# Designing a minibinder against YtrA

The target is the HTH-type transcriptional repressor YtrA from Verrucomicrobia bacterium ADurb.Bin122.

Target sequence: MPPLLSIDLHNGVPAYRQIMDQIKLQIATGLLPAGAELPSTRTLSAELALNPMTVSKAYGLLERDGILERRRGQTLTVRAVSDSEAQTGRTEPLRQHLAAAAALARQLDIPPAEALRIFKAALHEKPSA

Starting binder: DDDDDRRYRRYLRNNARQLLAILPEFTERQLEERLAIARDMFSPDEREEVLEVILEGYERNRR

Computed backbone of the complex, before any changes:
Amino acid sequence: MPPLLSIDLHNGVPAYRQIMDQIKLQIATGLLPAGAELPSTRTLSAELALNPMTVSKAYGLLERDGILERRRGQTLTVRAVSDSEAQTGRTEPLRQHLAAAAALARQLDIPPAEALRIFKAALHEKPSA
Amino acid sequence: DDDDDRRYRRYLRNNARQLLAILPEFTERQLEERLAIARDMFSPDEREEVLEVILEGYERNRR
């Protein structure tokens, strides 16, 4: 399925930025799945009536940022984010706070079993103001 | 300038809503995956707009 791109040359956003953002939005919303192939710069620029260098710039920046990758035959595809990368990004802030809490528990000589009960109880409490 | 930033944020919201309007209902697991992807791909200023729209789409489809 080709990406749904709608470029407005009069909205004050550079065309290459619009291309990048719309591809990123399609990936983030699930419309453009991991492994999906993007059209060539020639094909997309003709479809959008844009300078091929504009599309090439957008594709190059997406590749540099790790969002797209080249496959056999130089086709750009959506890079798969590993489950480990997605999981780590979501849980890292919690891990950091828990490291600090564990250090405090050790300073107060709180046994690990009691520390776990305290955290479990905290998960079930309604946040106070 | 501030007018350009406001126009850009509106542009992102409108495009995200348009895409979500054509997508099928998605699960809580898919929601978590999409939020993580958006957090990774967009800057702090941009991501709040995208995350909010993804959450809106999820809640709308649950009803």
């Amino acid at each position: 399925m080709p990406p749904l791109l709608s470029i407005d040359l009069h909205n004050g956003v550079p065309a290459y930025r619009q291309i990048m953002d719309q591809i990123k939005l399609q990936i983030a919303t699930g419309l453009l799945p991991a492994g999906a192939e993007l059209p060539s710069t020639r094909t997309l620029s003709a479809e959008l009536a844009l300078n091929p260098m504009t599309v090439s710039k957008a594709y190059g920046l997406l590749e540099r940022d790790g969002i797209l990758e080249r496959r056999r035959g130089q086709t750009l595809t959506v890079r798969a984010v590993s489950d480990s990368e997605a999981q780590t990004g979501r849980t890292e802030p919690l891990r950091q706070h828990l490291a600090a809490a564990a250090a405090l528990a050790r300073q107060l000589d709180i046994p690990p079993a009691e520390a776990l009960r305290i955290f479990k109880a905290a998960l079930h409490e309604k946040p106070s103001a | 300038d501030d007018d350009d930033d406001r126009r850009y944020r509106r542009y992102l919201r409108n495009n995200a809503r348009q895409l979500l309007a054509i997508l099928p209902e998605f699960t809580e697991r898919q929601l978590e995956e999409r939020l993580a992807i958006a957090r990774d791909m967009f800057s702090p200023d941009e991501r709040e707009e995208v995350l909010e729209v993804i959450l809106e789409g999820y809640e709308r489809n649950r009803r």

All structures and binding effects described here are computed rather than measured.

## 1. A16Q and R34L

Q: Is predicted binding impaired by A16Q with R34L?

A: Yes, severely, so the starting design remains the incumbent, the best so far. In it, the binder's A16, in helix 1, grazes target L25, while R34, in helix 2, lies against target A28 and T29 and hydrogen-bonds to the T29 backbone. The variant cannot be placed reliably, and either change could be responsible.

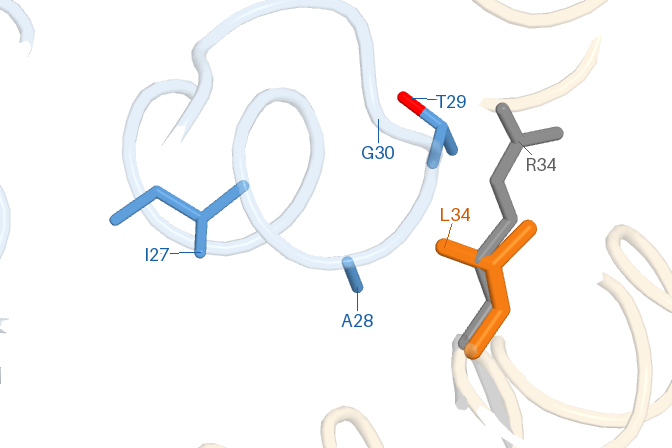
R34L is laid onto the earlier design's pose near target I27, A28, T29 and G30, with the old side chain gray, the new one orange and target residues blue. Dashes in these pictures mark polar contacts in a single prediction; the discussion ignores those that don't recur across predictions.

## 2. E32K and R34L

Q: Is the variant with E32K and R34L predicted to be the better binder?

A: No, it is predicted far worse, with no dependable pose. The binder's E32, in helix 2, has no lasting target contact to lose. Suspicion falls on the recurring R34L, though neither variant isolates it.

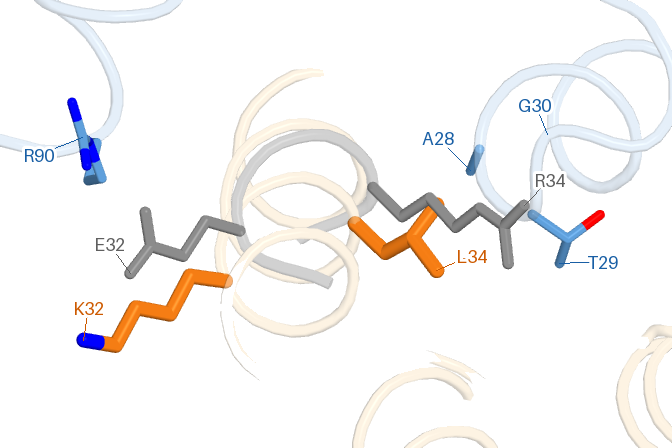
R34L and E32K are shown with target A28, T29, G30 and R90.

## 3. L19I and F42A

Q: How would you characterise the impact of L19I and F42A on the modelled bound state?

A: It is greatly destabilised, and the binder's position becomes uncertain. In the incumbent, L19 in helix 1 meets target L25 and Q26, and F42 in a loop covers target K24 and L25. Reshaping one side chain while truncating the other may uncover this patch, but their effects cannot be separated.

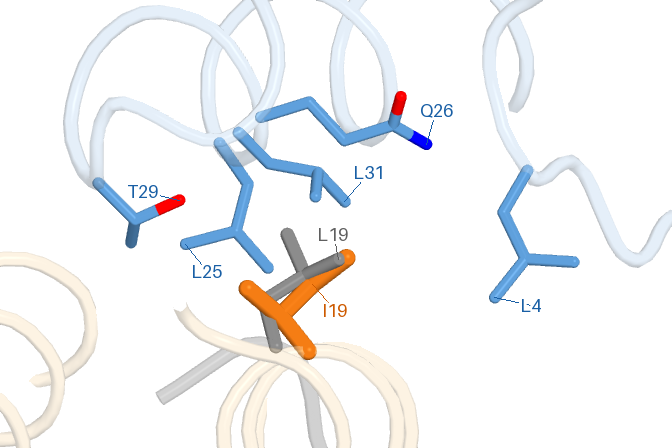
L19I is shown with target L25, Q26, T29 and L31.

## 4. D40V

Q: Is D40V positive, negative or null for predicted affinity?

A: Positive, and this variant becomes the incumbent. The aspartate in binder helix 2 has no steady partner, whereas valine settles against target V81 and E85. A nonpolar group probably suits V81 and avoids putting negative charge near E85. The binder's R39 also reaches target R90, although its M41 loses packing against target K24 and A28.

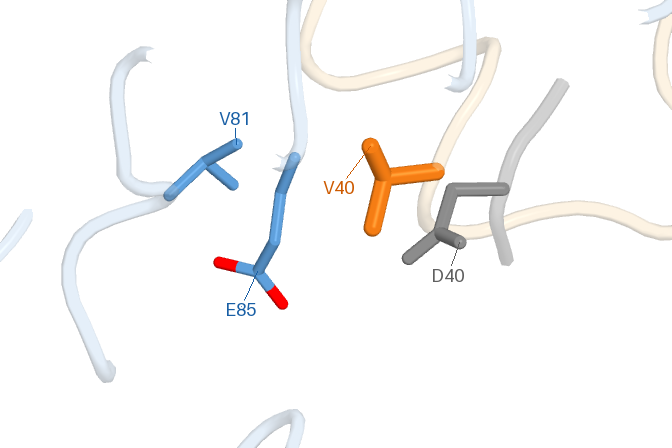
D40V is shown with target V81 and E85.

## 5. R34T and V50Y

Q: Do R34T and V50Y together strengthen or weaken the modelled complex?

A: They do neither, and are not kept. Threonine trades arginine's hydrogen bond to the target T29 backbone for one to A28, and touches both residues. In binder helix 3, tyrosine meets target L25 as valine does. Both roles appear preserved, though opposing effects could be cancelling.

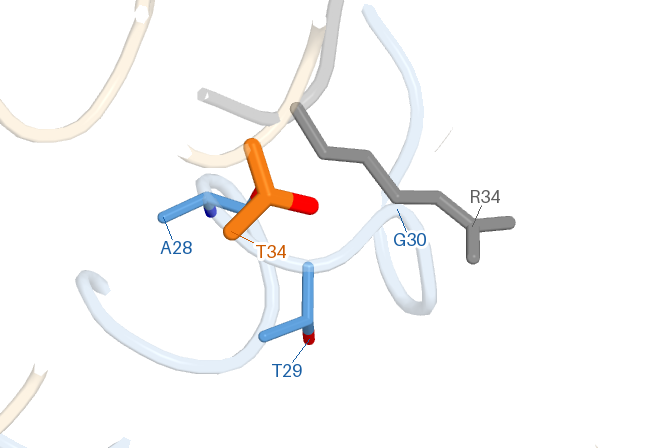
R34T is shown with target A28, T29 and G30.

## 6. L20H and I37F

Q: Are L20H and I37F expected to weaken or strengthen binding?

A: They are expected to weaken it sharply, and no trustworthy pose emerges. The incumbent's L20, in helix 1, rests on target T29, and its I37, in helix 2, on target I27 and A28. Histidine adds polarity and phenylalanine adds bulk, either of which might upset the fit.

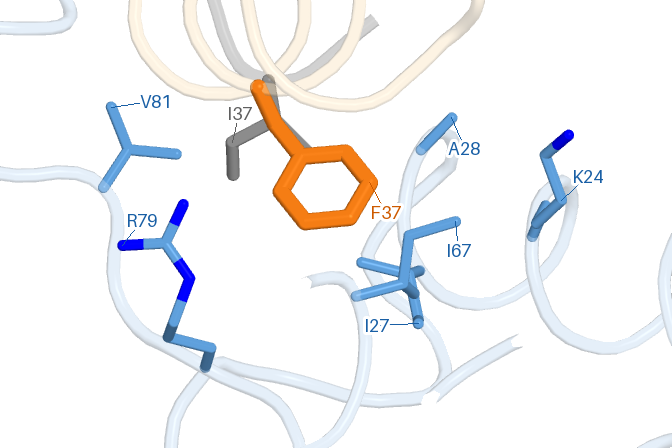
I37F is shown with target K24, I27, A28, I67 and V81.

## 7. R7I

Q: Is predicted binding impaired by R7I?

A: No, it is preserved, and the incumbent stays. Arginine in binder helix 1 only brushes target N11, and isoleucine only brushes N11 and V13. Such a peripheral position probably contributes little with either side chain.

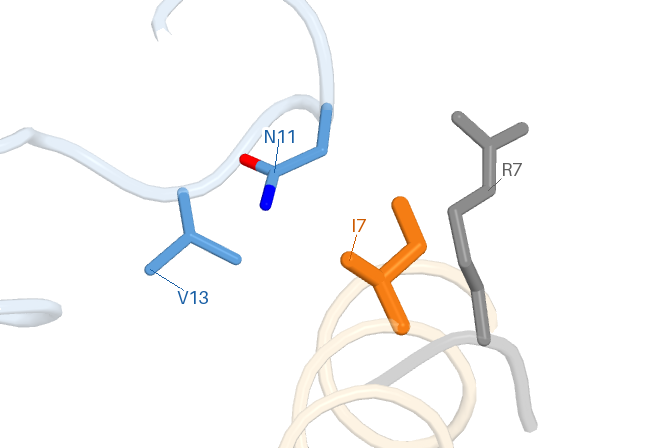
R7I is shown with target N11 and V13.

## 8. L20Y

Q: Is the L20Y variant predicted to be the better binder?

A: No, it is predicted worse. Tyrosine lies against target T29 just as leucine does, so the contacts do not explain the drop. The ring may fit this part of the binder less well.

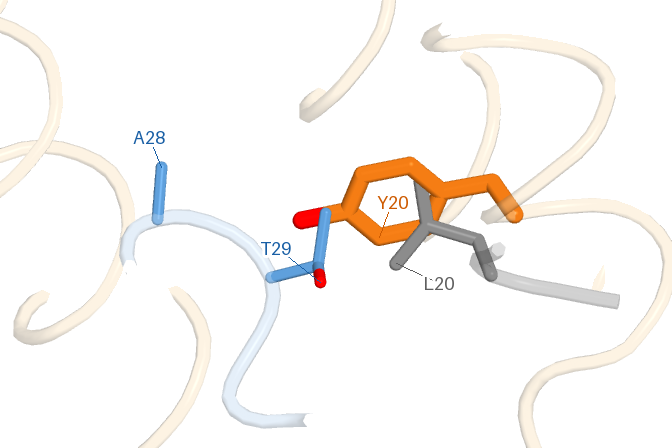
L20Y is shown with target A28 and T29.

## 9. A16V

Q: What does A16V do to the modelled bound state?

A: It destabilises it. Valine turns alanine's glancing touch on target L25 into real packing, and the binder's I37 gains target V81, so added contact is no guarantee of improvement. Space may be tight here, and branched valine also favors a helix less than alanine does.

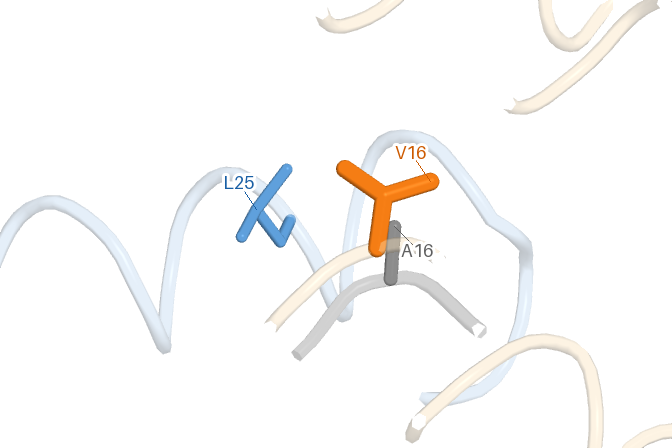
A16V is shown with target L25.

## 10. L20A

Q: Would you rate L20A positive, negative or null for predicted affinity?

A: Negative. Alanine falls short of target T29, although the binder's L12 picks up target L25. Since tyrosine keeps the T29 contact and also fares worse, leucine's particular shape probably matters more than that contact alone.

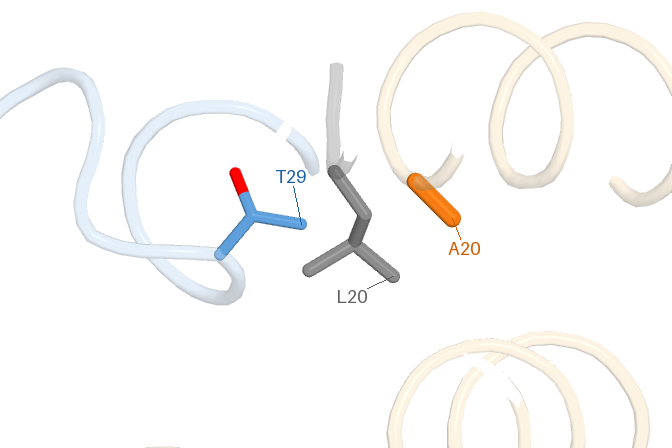
L20A is shown with target T29.

## 11. F42W

Q: Does F42W strengthen or weaken the predicted complex?

A: It does neither, and is not carried forward. Tryptophan retains phenylalanine's packing on target K24 and L25, extends to A28 and hydrogen-bonds to D21. The site seems to accept a larger ring without rewarding the extra contacts.

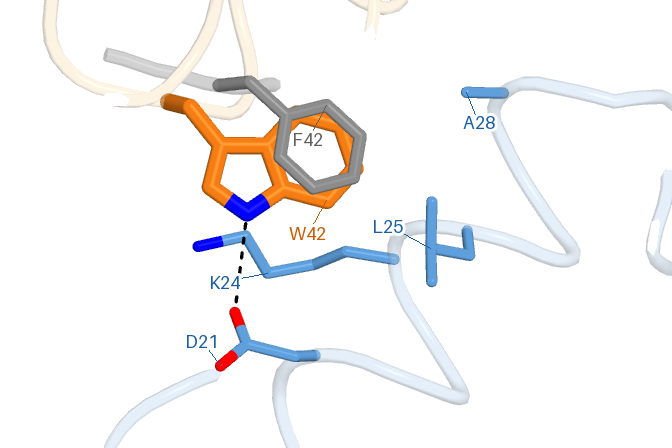
F42W is shown with target D21, K24, L25 and A28.

## 12. R34M

Q: Does R34M weaken or strengthen predicted binding?

A: It strengthens it, and joins D40V in the new incumbent. Methionine gives up the hydrogen bond to the target T29 backbone and packs against both A28 and T29. The binder's L19 gains target L31 and its M41 regains target K24, while its L20 eases away from T29. A flexible, unbranched, uncharged chain may follow this shallow surface better than arginine, or the branched leucine tried earlier in pairs.

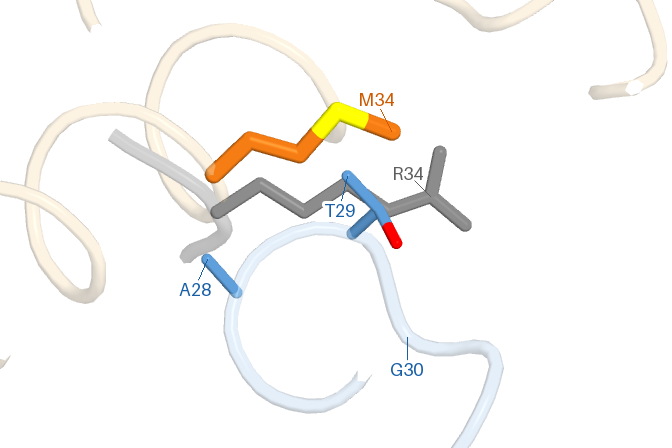
R34M is shown with target A28, T29 and G30.

## 13. F42V

Q: Is binding expected to be impaired by F42V?

A: Yes, severely. Valine loses phenylalanine's hold on target K24 and L25, and the binder's neighbouring M41 loses both its backbone hydrogen bond and its packing with K24. Given that tryptophan is tolerated, a large ring probably anchors this stretch of the binder.

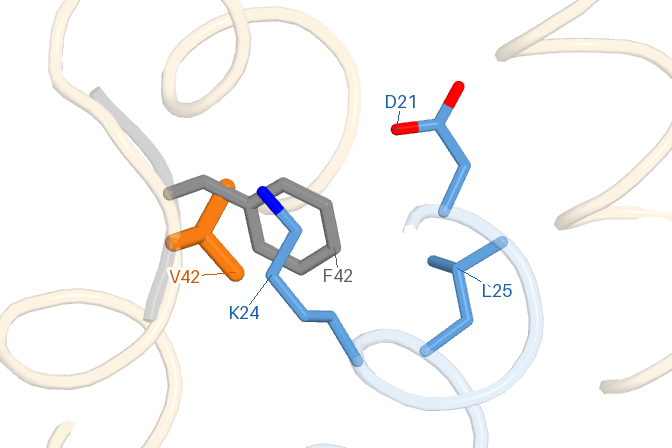
F42V is shown with target D21, K24 and L25.

## 14. V50A

Q: Is the V50A variant predicted to bind better?

A: No, it is predicted far worse. Alanine no longer reaches target L25, and the binder's L19 slips off target T29. Losing so little side chain at such cost suggests that bulk here also supports the surrounding binder residues.

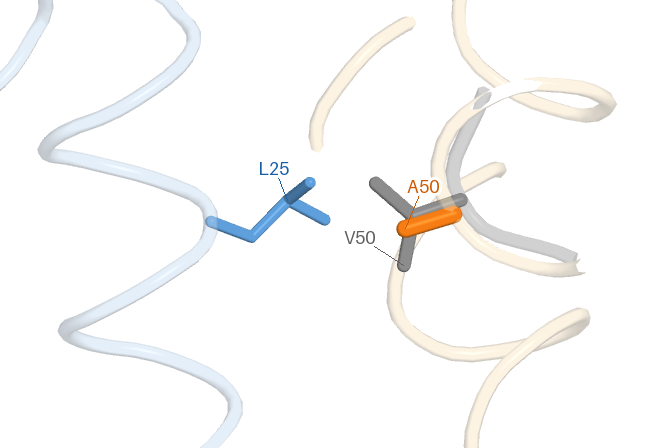
V50A is shown with target L25.

## 15. N15L

Q: How does N15L affect the modelled bound state?

A: Its stability is essentially unaltered, so the incumbent stands. Asparagine in binder helix 1 touches target Q22, while leucine spreads across D21, Q22 and L25. With two of those partners polar, extra hydrophobic surface may bring little benefit.

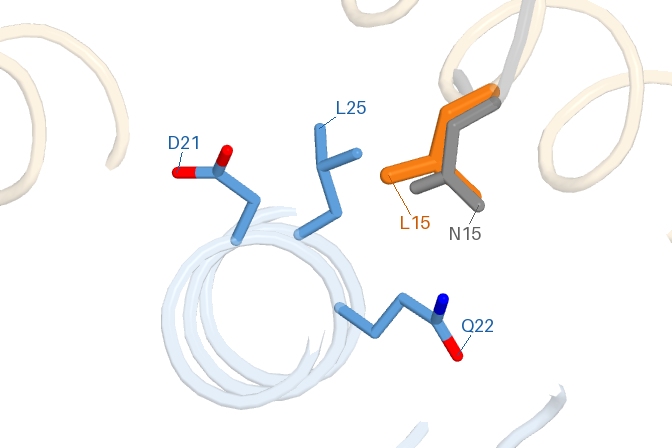
N15L is shown with target D21, Q22 and L25.

## 16. L20F

Q: Is L20F expected to be positive, negative or null for affinity?

A: Negative. Phenylalanine presses on target T29, which leucine now only skims, but the binder's L19 loses that same residue. Tyrosine's hydroxyl is thus unlikely to be the whole problem in L20Y, since either ring seems to fit less well than leucine.

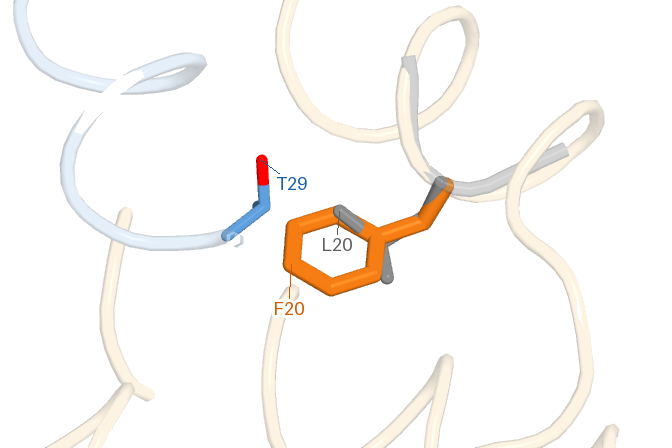
L20F is shown with target T29.

## 17. M41L and E46Y

Q: Do M41L and E46Y strengthen or weaken the predicted complex?

A: They strengthen it, and both are kept. Leucine, in binder helix 2, preserves methionine's backbone hydrogen bond to target K24 and its packing on K24, I27 and I67. The binder's loop residue E46 forms a salt bridge with target K24 but sits near the like charge of target D21, whereas tyrosine makes no lasting target contact. Relieved repulsion or a better leucine fit could explain the gain, but neither change is tested alone. It comes despite binder I37 losing target I27 and binder V50 losing target L25.

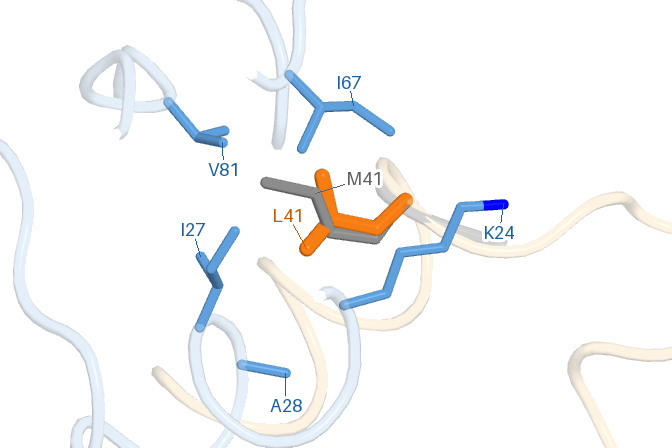
M41L is shown with target K24, I27, A28, I67 and V81.

## What this target wants from a binder

The best design carries R34M, D40V, M41L and E46Y. It is predicted to bind far better than the start, with a confidently modelled interface.

Final binder: DDDDDRRYRRYLRNNARQLLAILPEFTERQLEEMLAIARVLFSPDYREEVLEVILEGYERNRR

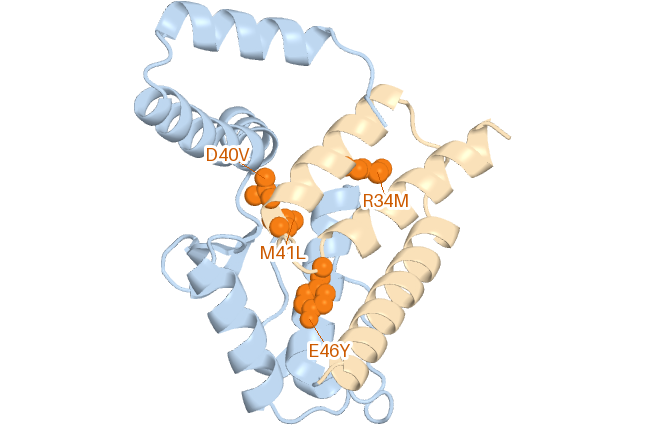
The whole final complex is shown with the target pale blue, the binder pale orange and side chains that differ from the start as orange spheres.

The predictions favor largely nonpolar coverage of the target helix around K24, L25, A28 and T29. On the binder, that means a large aromatic at 42, flexible methionine at 34 and leucine at 41, whose backbone hydrogen-bonds to target K24. Valine at 40 extends the interface to target V81 and E85. The binder's L19, L23 and I37 complete the patch, and its Y8 and Y11 supply packing and hydrogen bonds around target Q18, D21 and Q22, though none of these is varied alone.

The predictions also favor keeping binder A16 small, retaining L20 and having something larger than alanine at 50, while positions 7 and 15 tolerate the hydrophobic changes tried. They argue against shrinking 42, putting a ring or alanine at 20, and placing an acid at 40. Leucine at 34 and an acid at 46 are suspect, but only on evidence from paired changes.